# Mutating a minibinder against a YqgE/AlgH family protein

Our target is a YqgE/AlgH family protein from Chitinophagaceae.

Target sequence: MHLQGVFLQSTSAASEDPVFGGARVFIHQHDAGGAAGHIVNQPLGRTLNELAEFADAPALPLYHGGPVDGEHLFFLHRRPDLIGGGTDVGAGVFWGGDFAAAVAALRAGTLPVTDIRVFVGYCGWDAGELEAEIEDGGWEVLDPSPALPTWGG

Starting minibinder: SSGRLPGETEEEFERRVKRLRKKRKRLRKLKERVRKEYERLMRNKGLSKEQKKEIREIYIEIMIDIVMQIISVSLALPLPPGRPRGEDGSITN

This is the structural model for those sequences.
């Protein structure tokens, strides 16, 4: 089972969990050592330009990406023509890369806000842990064949 | 040199970095104190479901504010030696 580039949807059994109830997670890494992903559908209620370093950027919503490294920003995008250096995680989606280029493209209006999402923190699983949670019915593996990736929308 | 402001002396830069690191350390301590106080409050058997919900909502908002300040400080700090920005997918130091 290899889940890189796949969305997971938390099931109704987890509805009382304050972090994962209703969560849709994009998995950007899955190997023998474990998995990592970002919750894609939980807005933080804050925007990128609230940070002084990005004050001249558009008001791009920040998202709660997960409980690990909750003082760090991460991003997903689908514009490798504008933003170099990221990891190709499938379906035209890239994890990380040249964020300075991303911000420059946002300022210039050449990067649509629908092509990038910025997260605070991430979700992590130890080896075998995500597979067990799926077997236990905690997550639904979403169809890997959407025509274009969506950020949960 | 990276992160040094135009016209800033080396001594002024070092002082500014030291202030930022102290601020981040205080914010991290505050974050931990707020988390521990929240956990203590939520163990109180005298709280109603309504009171617990209200406390949780306040806690989340306080924690987001603290985290935004920590992120802002981290963006203003120079990268640690041997850790290039973005190597682990992170934007921040």
């Amino acid at each position: 089972m290899h889940l890189q580039g796949v969305f997971l949807q938390s099931t109704s059994a987890a509805s009382e969990d304050p972090v994962f109830g209703g969560a849709r997670v994009f998995i950007h890494q899955h190997d023998a050592g474990g998995a990592a992903g970002h919750i894609v559908n939980q807005p933080l209620g804050r925007t990128l330009n609230e940070l002084a370093e990005f004050a001249d950027a558009p008001a791009l919503p920040l998202y709660h990406g997960g409980p690990v490294d909750g003082e760090h920003l991460f991003f997903l995008h689908r514009r490798p023509d504008l933003i170099g250096g990221g990891t190709d995680v499938g379906a035209g989606v890239f994890w990380g890369g040249d964020f300075a280029a991303a911000v420059a493209a946002l300022r210039a209006g050449t990067l649509p806000v629908t092509d990038i999402r910025v997260f605070v923190g991430y979700c992590g699983w130890d080896a075998g842990e995500l597979e067990a949670e799926i077997e236990d019915g905690g997550w639904e593996v979403l169809d890997p064949s959407p025509a274009l990736p969506t950020w949960g929308g | 040199s990276s992160g040094r402001l135009p016209g800033e002396t080396e001594e002024e830069f070092e002082r500014r970095v030291k202030r930022l690191r102290k601020k981040r350390k205080r914010l991290r301590k505050l974050k931990e104190r707020v988390r521990k106080e929240y956990e203590r409050l939520m163990r109180n058997k005298g709280l109603s479901k309504e009171q617990k919900k209200e406390i949780r909502e306040i806690y989340i908002e306080i924690m987001i504010d603290i985290v935004m300040q920590i992120i802002s400080v981290s963006l203003a700090l120079p990268l640690p030696p041997g850790r290039p920005r973005g190597e682990d997918g992170s934007i921040t130091n």

Every structure and binding effect we discuss is predicted by computer rather than measured at the bench.

## Trial 1: I91L/T92A

We begin with I91L/T92A, in a loop near the binder's C-terminus, and the pair is predicted to be tolerated. Like Ile91, leucine makes a backbone hydrogen bond to target Leu73 and nestles against Leu73, Phe75 and Phe99, though it loses Phe74. Alanine gives up Thr92's hydrogen bonds to target His72 and the Leu73 backbone, so these seem dispensable. The starting design remains our baseline.

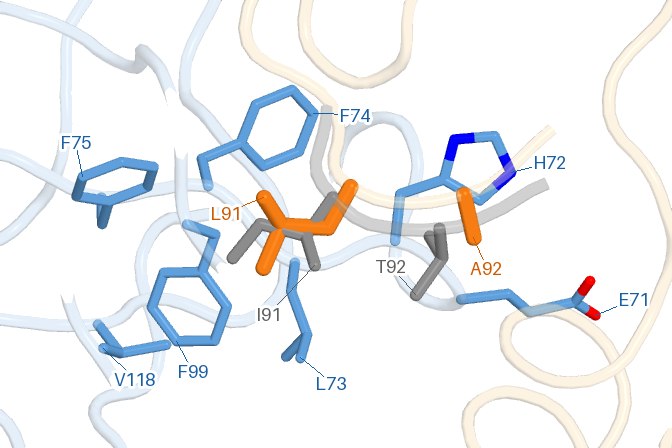
I91L/T92A near target His72, Leu73, Phe75 and Phe99, with old side chains in gray, new ones in orange and target residues in blue. The close-ups each come from a single predicted structure, whose polar contacts are dashed; a bond that most other predictions lack is treated as absent in the text.

## Trial 2: D65S

D65S, on the binder's second helix, makes no appreciable difference in silico. Asp65 forms a salt bridge with target Arg46, which serine only grazes. Water competes for charged groups, which may explain why the bridge counts for little. We keep Asp65.

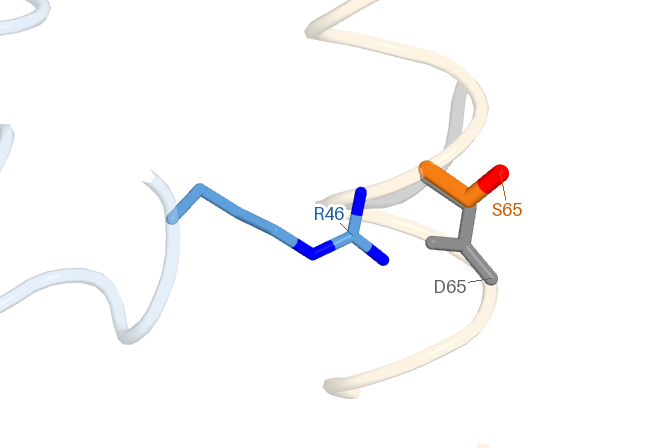
D65S beside target Arg46.

## Trial 3: V67I/S72D

V67I/S72D, on the same helix, is expected to enhance affinity. Isoleucine, like Val67, only skims target Gly70 and Val120, now brushing Glu71 too. Ser72 hardly engages the target, whereas aspartate rests against its Leu51 and hydrogen-bonds to the backbone of Ala52. Binder Lys31 also settles against target Glu71. The new bond is an appealing explanation, but the mutations arrive together and we cannot divide the credit. Both enter the baseline.

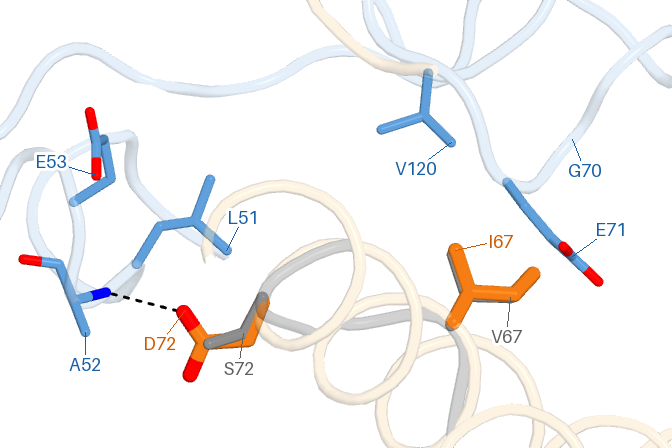
V67I/S72D with target Leu51, Ala52, Gly70, Glu71 and Val120.

## Trial 4: D72W/I91V

D72W/I91V is predicted to destabilize the complex severely. Tryptophan leans on target Ala52 but loses aspartate's hydrogen bond and its contact with Leu51. In the binder's loop, valine keeps the backbone bond to target Leu73 while letting go of Phe74. Either loss could matter, and we carry neither mutation forward.

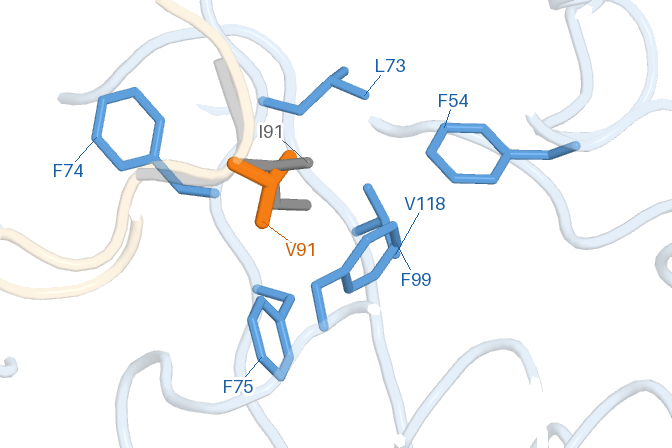
I91V among target Leu73, Phe74, Phe75 and Phe99.

## Trial 5: D88G/N93Q

With D88G/N93Q, expected affinity is essentially unchanged. Before and after, binder position 88 just brushes target Trp95, and position 93 just brushes His72. Backbone hydrogen bonds appear from binder Arg85 to target Phe99 and from binder Glu87 to target Gly97, yet bring no evident benefit. The baseline stands.

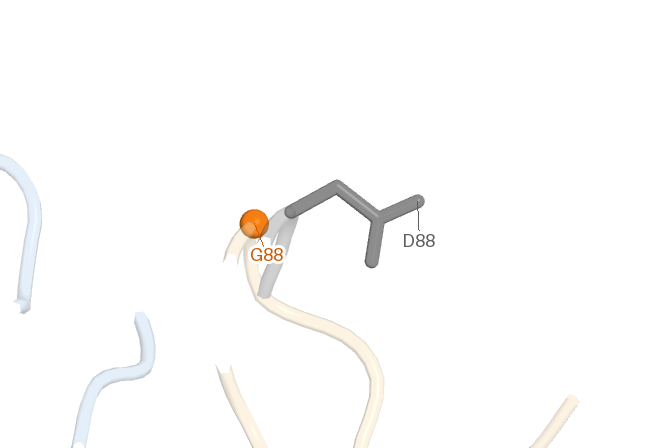
D88G, with no target residue near enough to draw.

## Trial 6: D72K

D72K underperforms in silico by a wide margin. Lysine still lies against target Leu51, but the hydrogen bond to Ala52 disappears, and binder Lys31 eases away from target Glu71. A carboxylate can accept a hydrogen bond from a backbone NH, while lysine's ammonium group cannot. Tryptophan misses that bond too, so I infer that this site favors a compact acceptor. Asp72 stays.

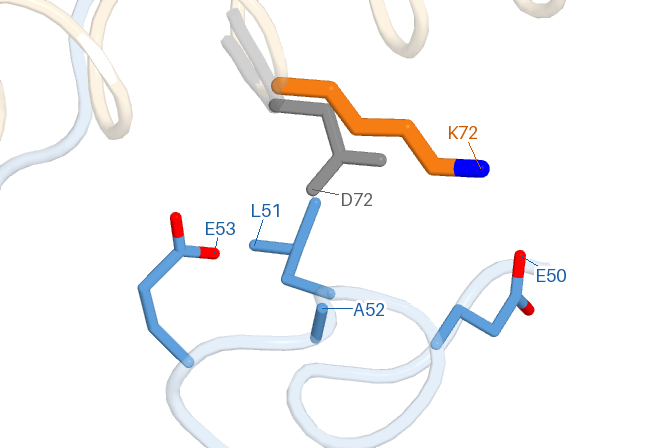
D72K alongside target Glu50, Leu51, Ala52 and Glu53.

## Trial 7: S90D

Back in the binder's loop, S90D is computed to be favorable. Ser90 sits against target Phe74; aspartate keeps that contact and also reaches His72, touching it and forming a hydrogen bond. Nearby, binder Arg85 gains a salt bridge to target Glu53, and the backbone bonds from trial 5 reappear. Since those bonds bring no gain in that trial, the link to His72 is a likelier cause. Asp90 joins the baseline.

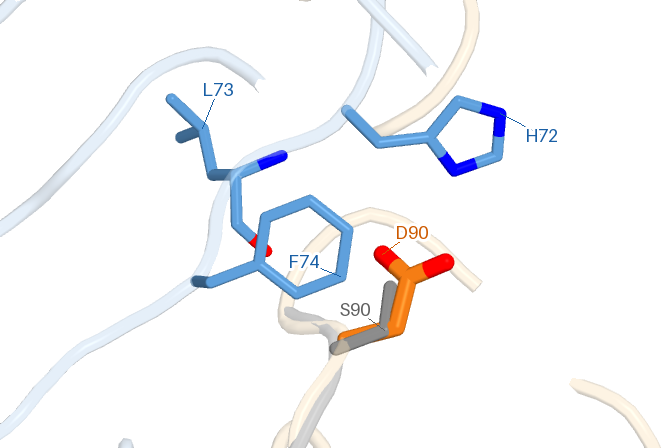
S90D next to target His72, Leu73 and Phe74.

## Trial 8: I64V/E87Y

I64V/E87Y comes out level with the baseline in silico. The smaller valine preserves Ile64's packing with target Leu44 and Arg46. Tyrosine retains Glu87's backbone bond to target Gly97 and spreads over Gly85, Gly97 and Asp98. More contact does not automatically make a better design, and we adopt neither mutation.

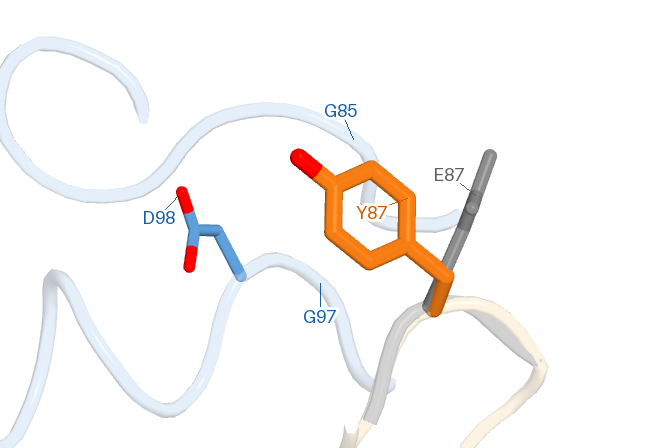
E87Y near target Gly85, Gly97 and Asp98.

## Trial 9: I91V

On its own, I91V is predicted to be tolerated. Valine loses target Phe54 and Phe74, and binder Arg85 drops its salt bridge, but the backbone bond and the packing with target Leu73, Phe75 and Phe99 survive. Although the baseline has since changed, this points to tryptophan as the main problem in trial 4. We retain Ile91.

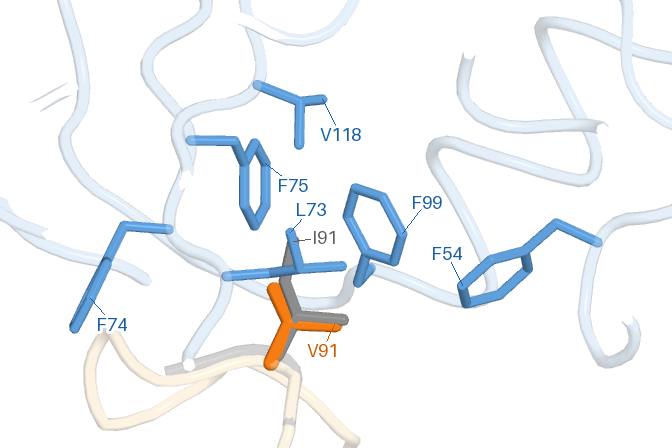
I91V with target Phe54, Leu73, Phe74, Phe75 and Phe99.

## Trial 10: K31E

K31E reverses a charge on the binder's first helix and is computed to be neutral. Lys31 touches target Glu71 and forms a salt bridge with it; glutamate instead puts two negative charges close together. We might anticipate a penalty, and the contacts do not explain its absence. The baseline keeps lysine.

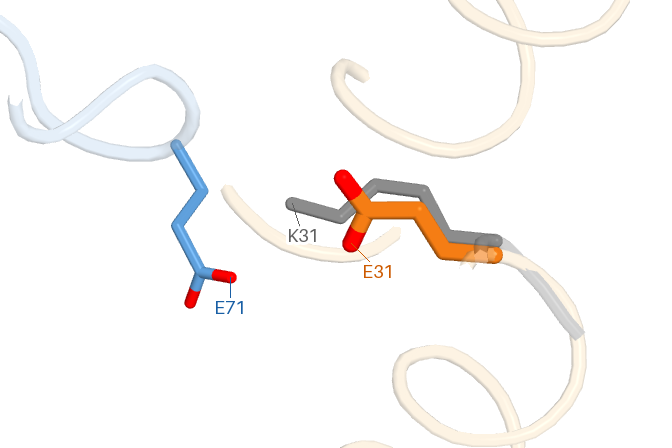
K31E opposite target Glu71.

## Trial 11: R28H

R28H, one helical turn away, is expected to leave affinity about where it is. Histidine trades Arg28's salt bridge with target Glu71 for simple packing, and binder Ile67 also meets that glutamate. Neither bridge to Glu71 appears essential individually. Arg28 remains.

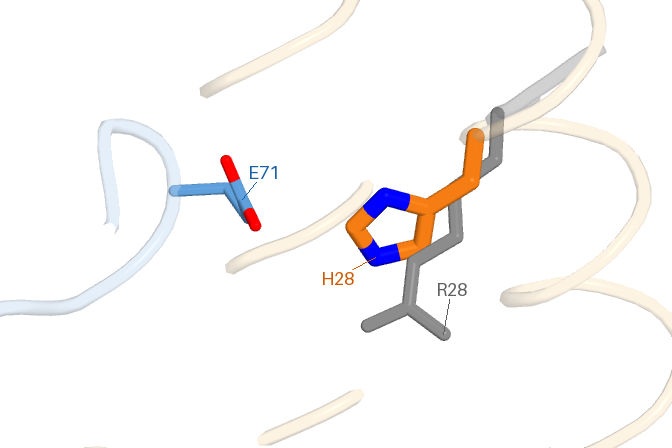
R28H beside target Glu71.

## Trial 12: D65W/G89V

D65W/G89V is expected to reduce affinity. Tryptophan gives up the salt bridge to target Arg46, but so does the tolerated serine. Valine, like Gly89, only skims the target around Leu73, Phe74 and Phe75. Meanwhile, binder Arg85 loses its bonds to target Glu53 and Phe99, and binder Gly86 loses its backbone bond to target Gly97. Perhaps the loop needs glycine's flexibility, though tryptophan's bulk could also be responsible. We discard the pair.

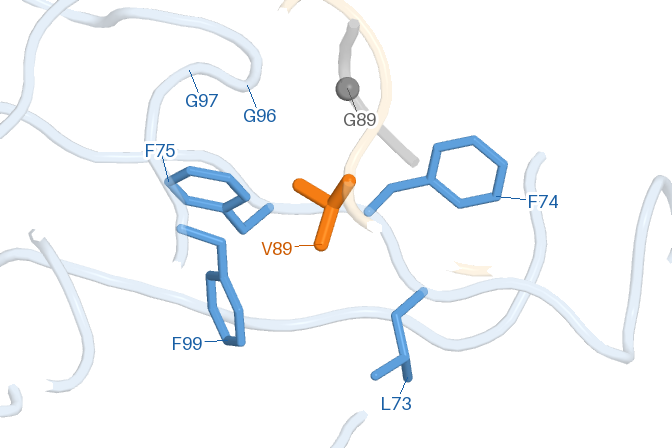
G89V near target Leu73, Phe74, Phe75 and Gly96, with the old binder overlaid on the new pose.

## Trial 13: D90A

The prediction for D90A is unfavorable. Alanine still touches target Phe74 but no longer engages His72, and binder Arg85 again loses Glu53 and Phe99 on the target. Serine and alanine both trail aspartate here, which supports the idea that the bond to His72 helps seat the loop. We hold on to Asp90.

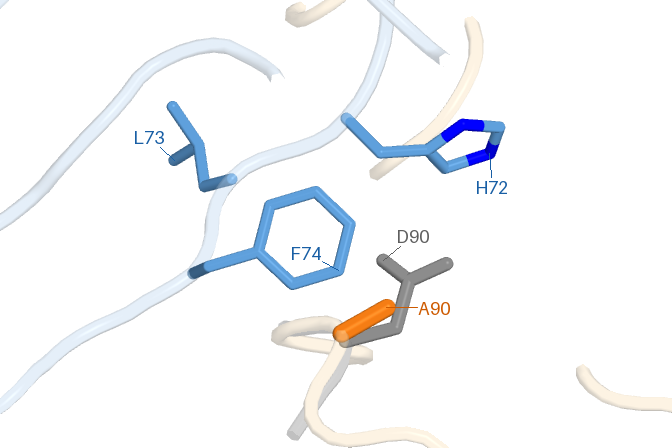
D90A by target His72, Leu73 and Phe74.

## Trial 14: L75A/E87A

L75A/E87A is predicted to be highly damaging. Leu75, on the binder's second helix, spans target Leu51, Glu53 and Phe54, while alanine reaches only Glu53. At position 87, the backbone bond to target Gly97 fades to a glancing contact. I suspect the lost hydrophobic packing, since tyrosine can stand in for Glu87, but neither alanine is tested alone. Both are dropped.

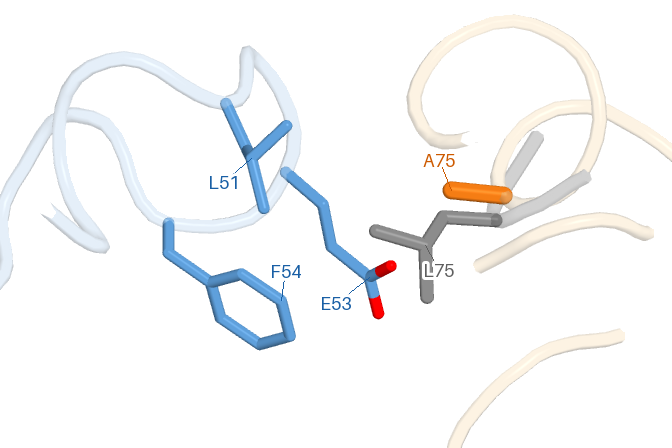
L75A facing target Leu51, Glu53 and Phe54.

## Trial 15: L5Y

For L5Y, the computed effect is negligible. Neither leucine nor tyrosine in this N-terminal binder loop makes lasting contact with the target. Binder Lys31 loosens its packing with target Glu71, at no apparent cost. The baseline is unchanged.

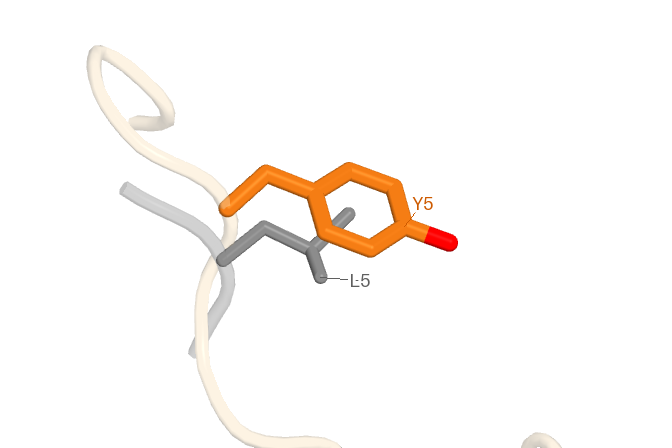
L5Y, with no target residue within drawing range.

## Trial 16: I67L/I91R

I67L/I91R is computed to be strongly unfavorable. Leucine sits more firmly against target Val120 than Ile67 does, but arginine makes no stable contact, abandoning Ile91's hydrophobic patch and backbone bond. The binder shifts, its Glu61 pairs with target Arg46, and its Arg85 loses both partners. Leucine and valine fit at position 91, so a charge unsuited to this greasy site is the probable cause, though I67L may contribute. We keep both isoleucines.

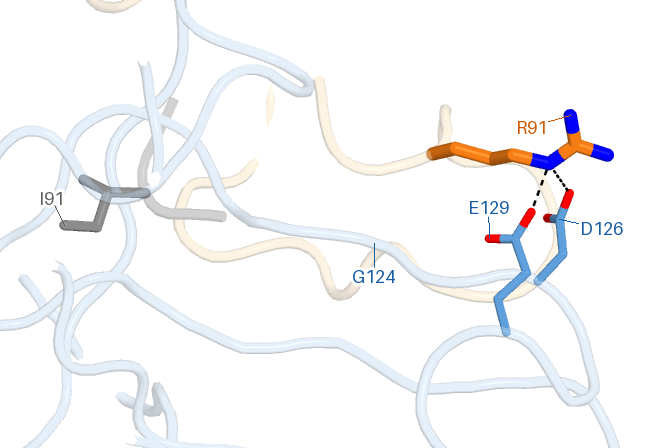
I91R near target Gly124, Asp126 and Glu129, with the old binder overlaid on the new pose.

## Trial 17: R56A

R56A has little effect on predicted affinity. Arg56, on the binder's second helix, only grazes target Pro18, and alanine has no persistent contact. There seems to be little to lose, and the baseline stays.

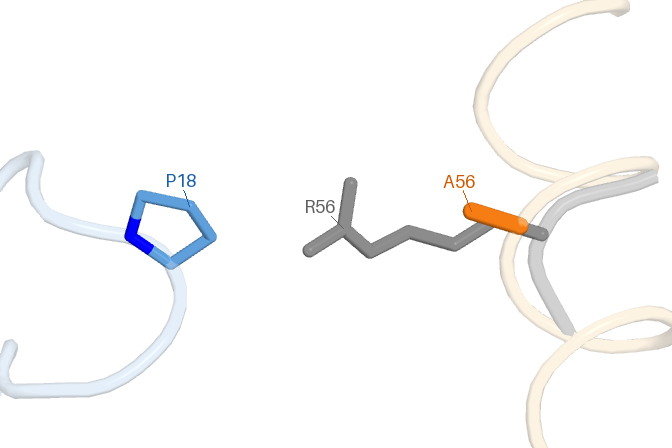
R56A near target Pro18.

## The resulting design

The best design is the one from trial 7, carrying V67I/S72D/S90D. It far outperforms the starting design in silico, and its interface is predicted with confidence.

Final minibinder: SSGRLPGETEEEFERRVKRLRKKRKRLRKLKERVRKEYERLMRNKGLSKEQKKEIREIYIEIMIDIIMQIIDVSLALPLPPGRPRGEDGDITN

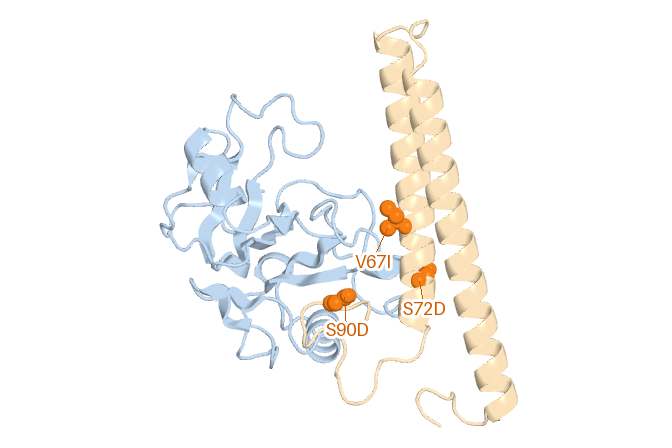
The final complex, with the target in pale blue, the binder in pale orange and the side chains that differ from the start as orange spheres.

## What this target wants from a binder

The predictions favor a helix and a loop that together cover the target's hydrophobic surface. On the helix, binder Met68, Ile71 and Leu75 gather around target Leu51, with Ile64 against Leu44 and Arg46. Met68 and Ile71 are never varied, so their role is inferred from contacts alone. In the loop, position 91 suits an aliphatic side chain, whether isoleucine, leucine or valine, facing target Leu73, Phe75 and Phe99.

Beside that core, the predictions favor short hydrogen-bond acceptors: binder Asp72 for the backbone of target Ala52, and binder Asp90 for target His72. The salt bridges from binder Arg28, Lys31 and Asp65 each appear replaceable.

The clearest things to avoid are lysine at binder position 72 and alanine at 90. Paired mutations also argue, less directly, against tryptophan at 72, arginine at 91, shrinking Leu75, and adding bulk at 65 and 89 together.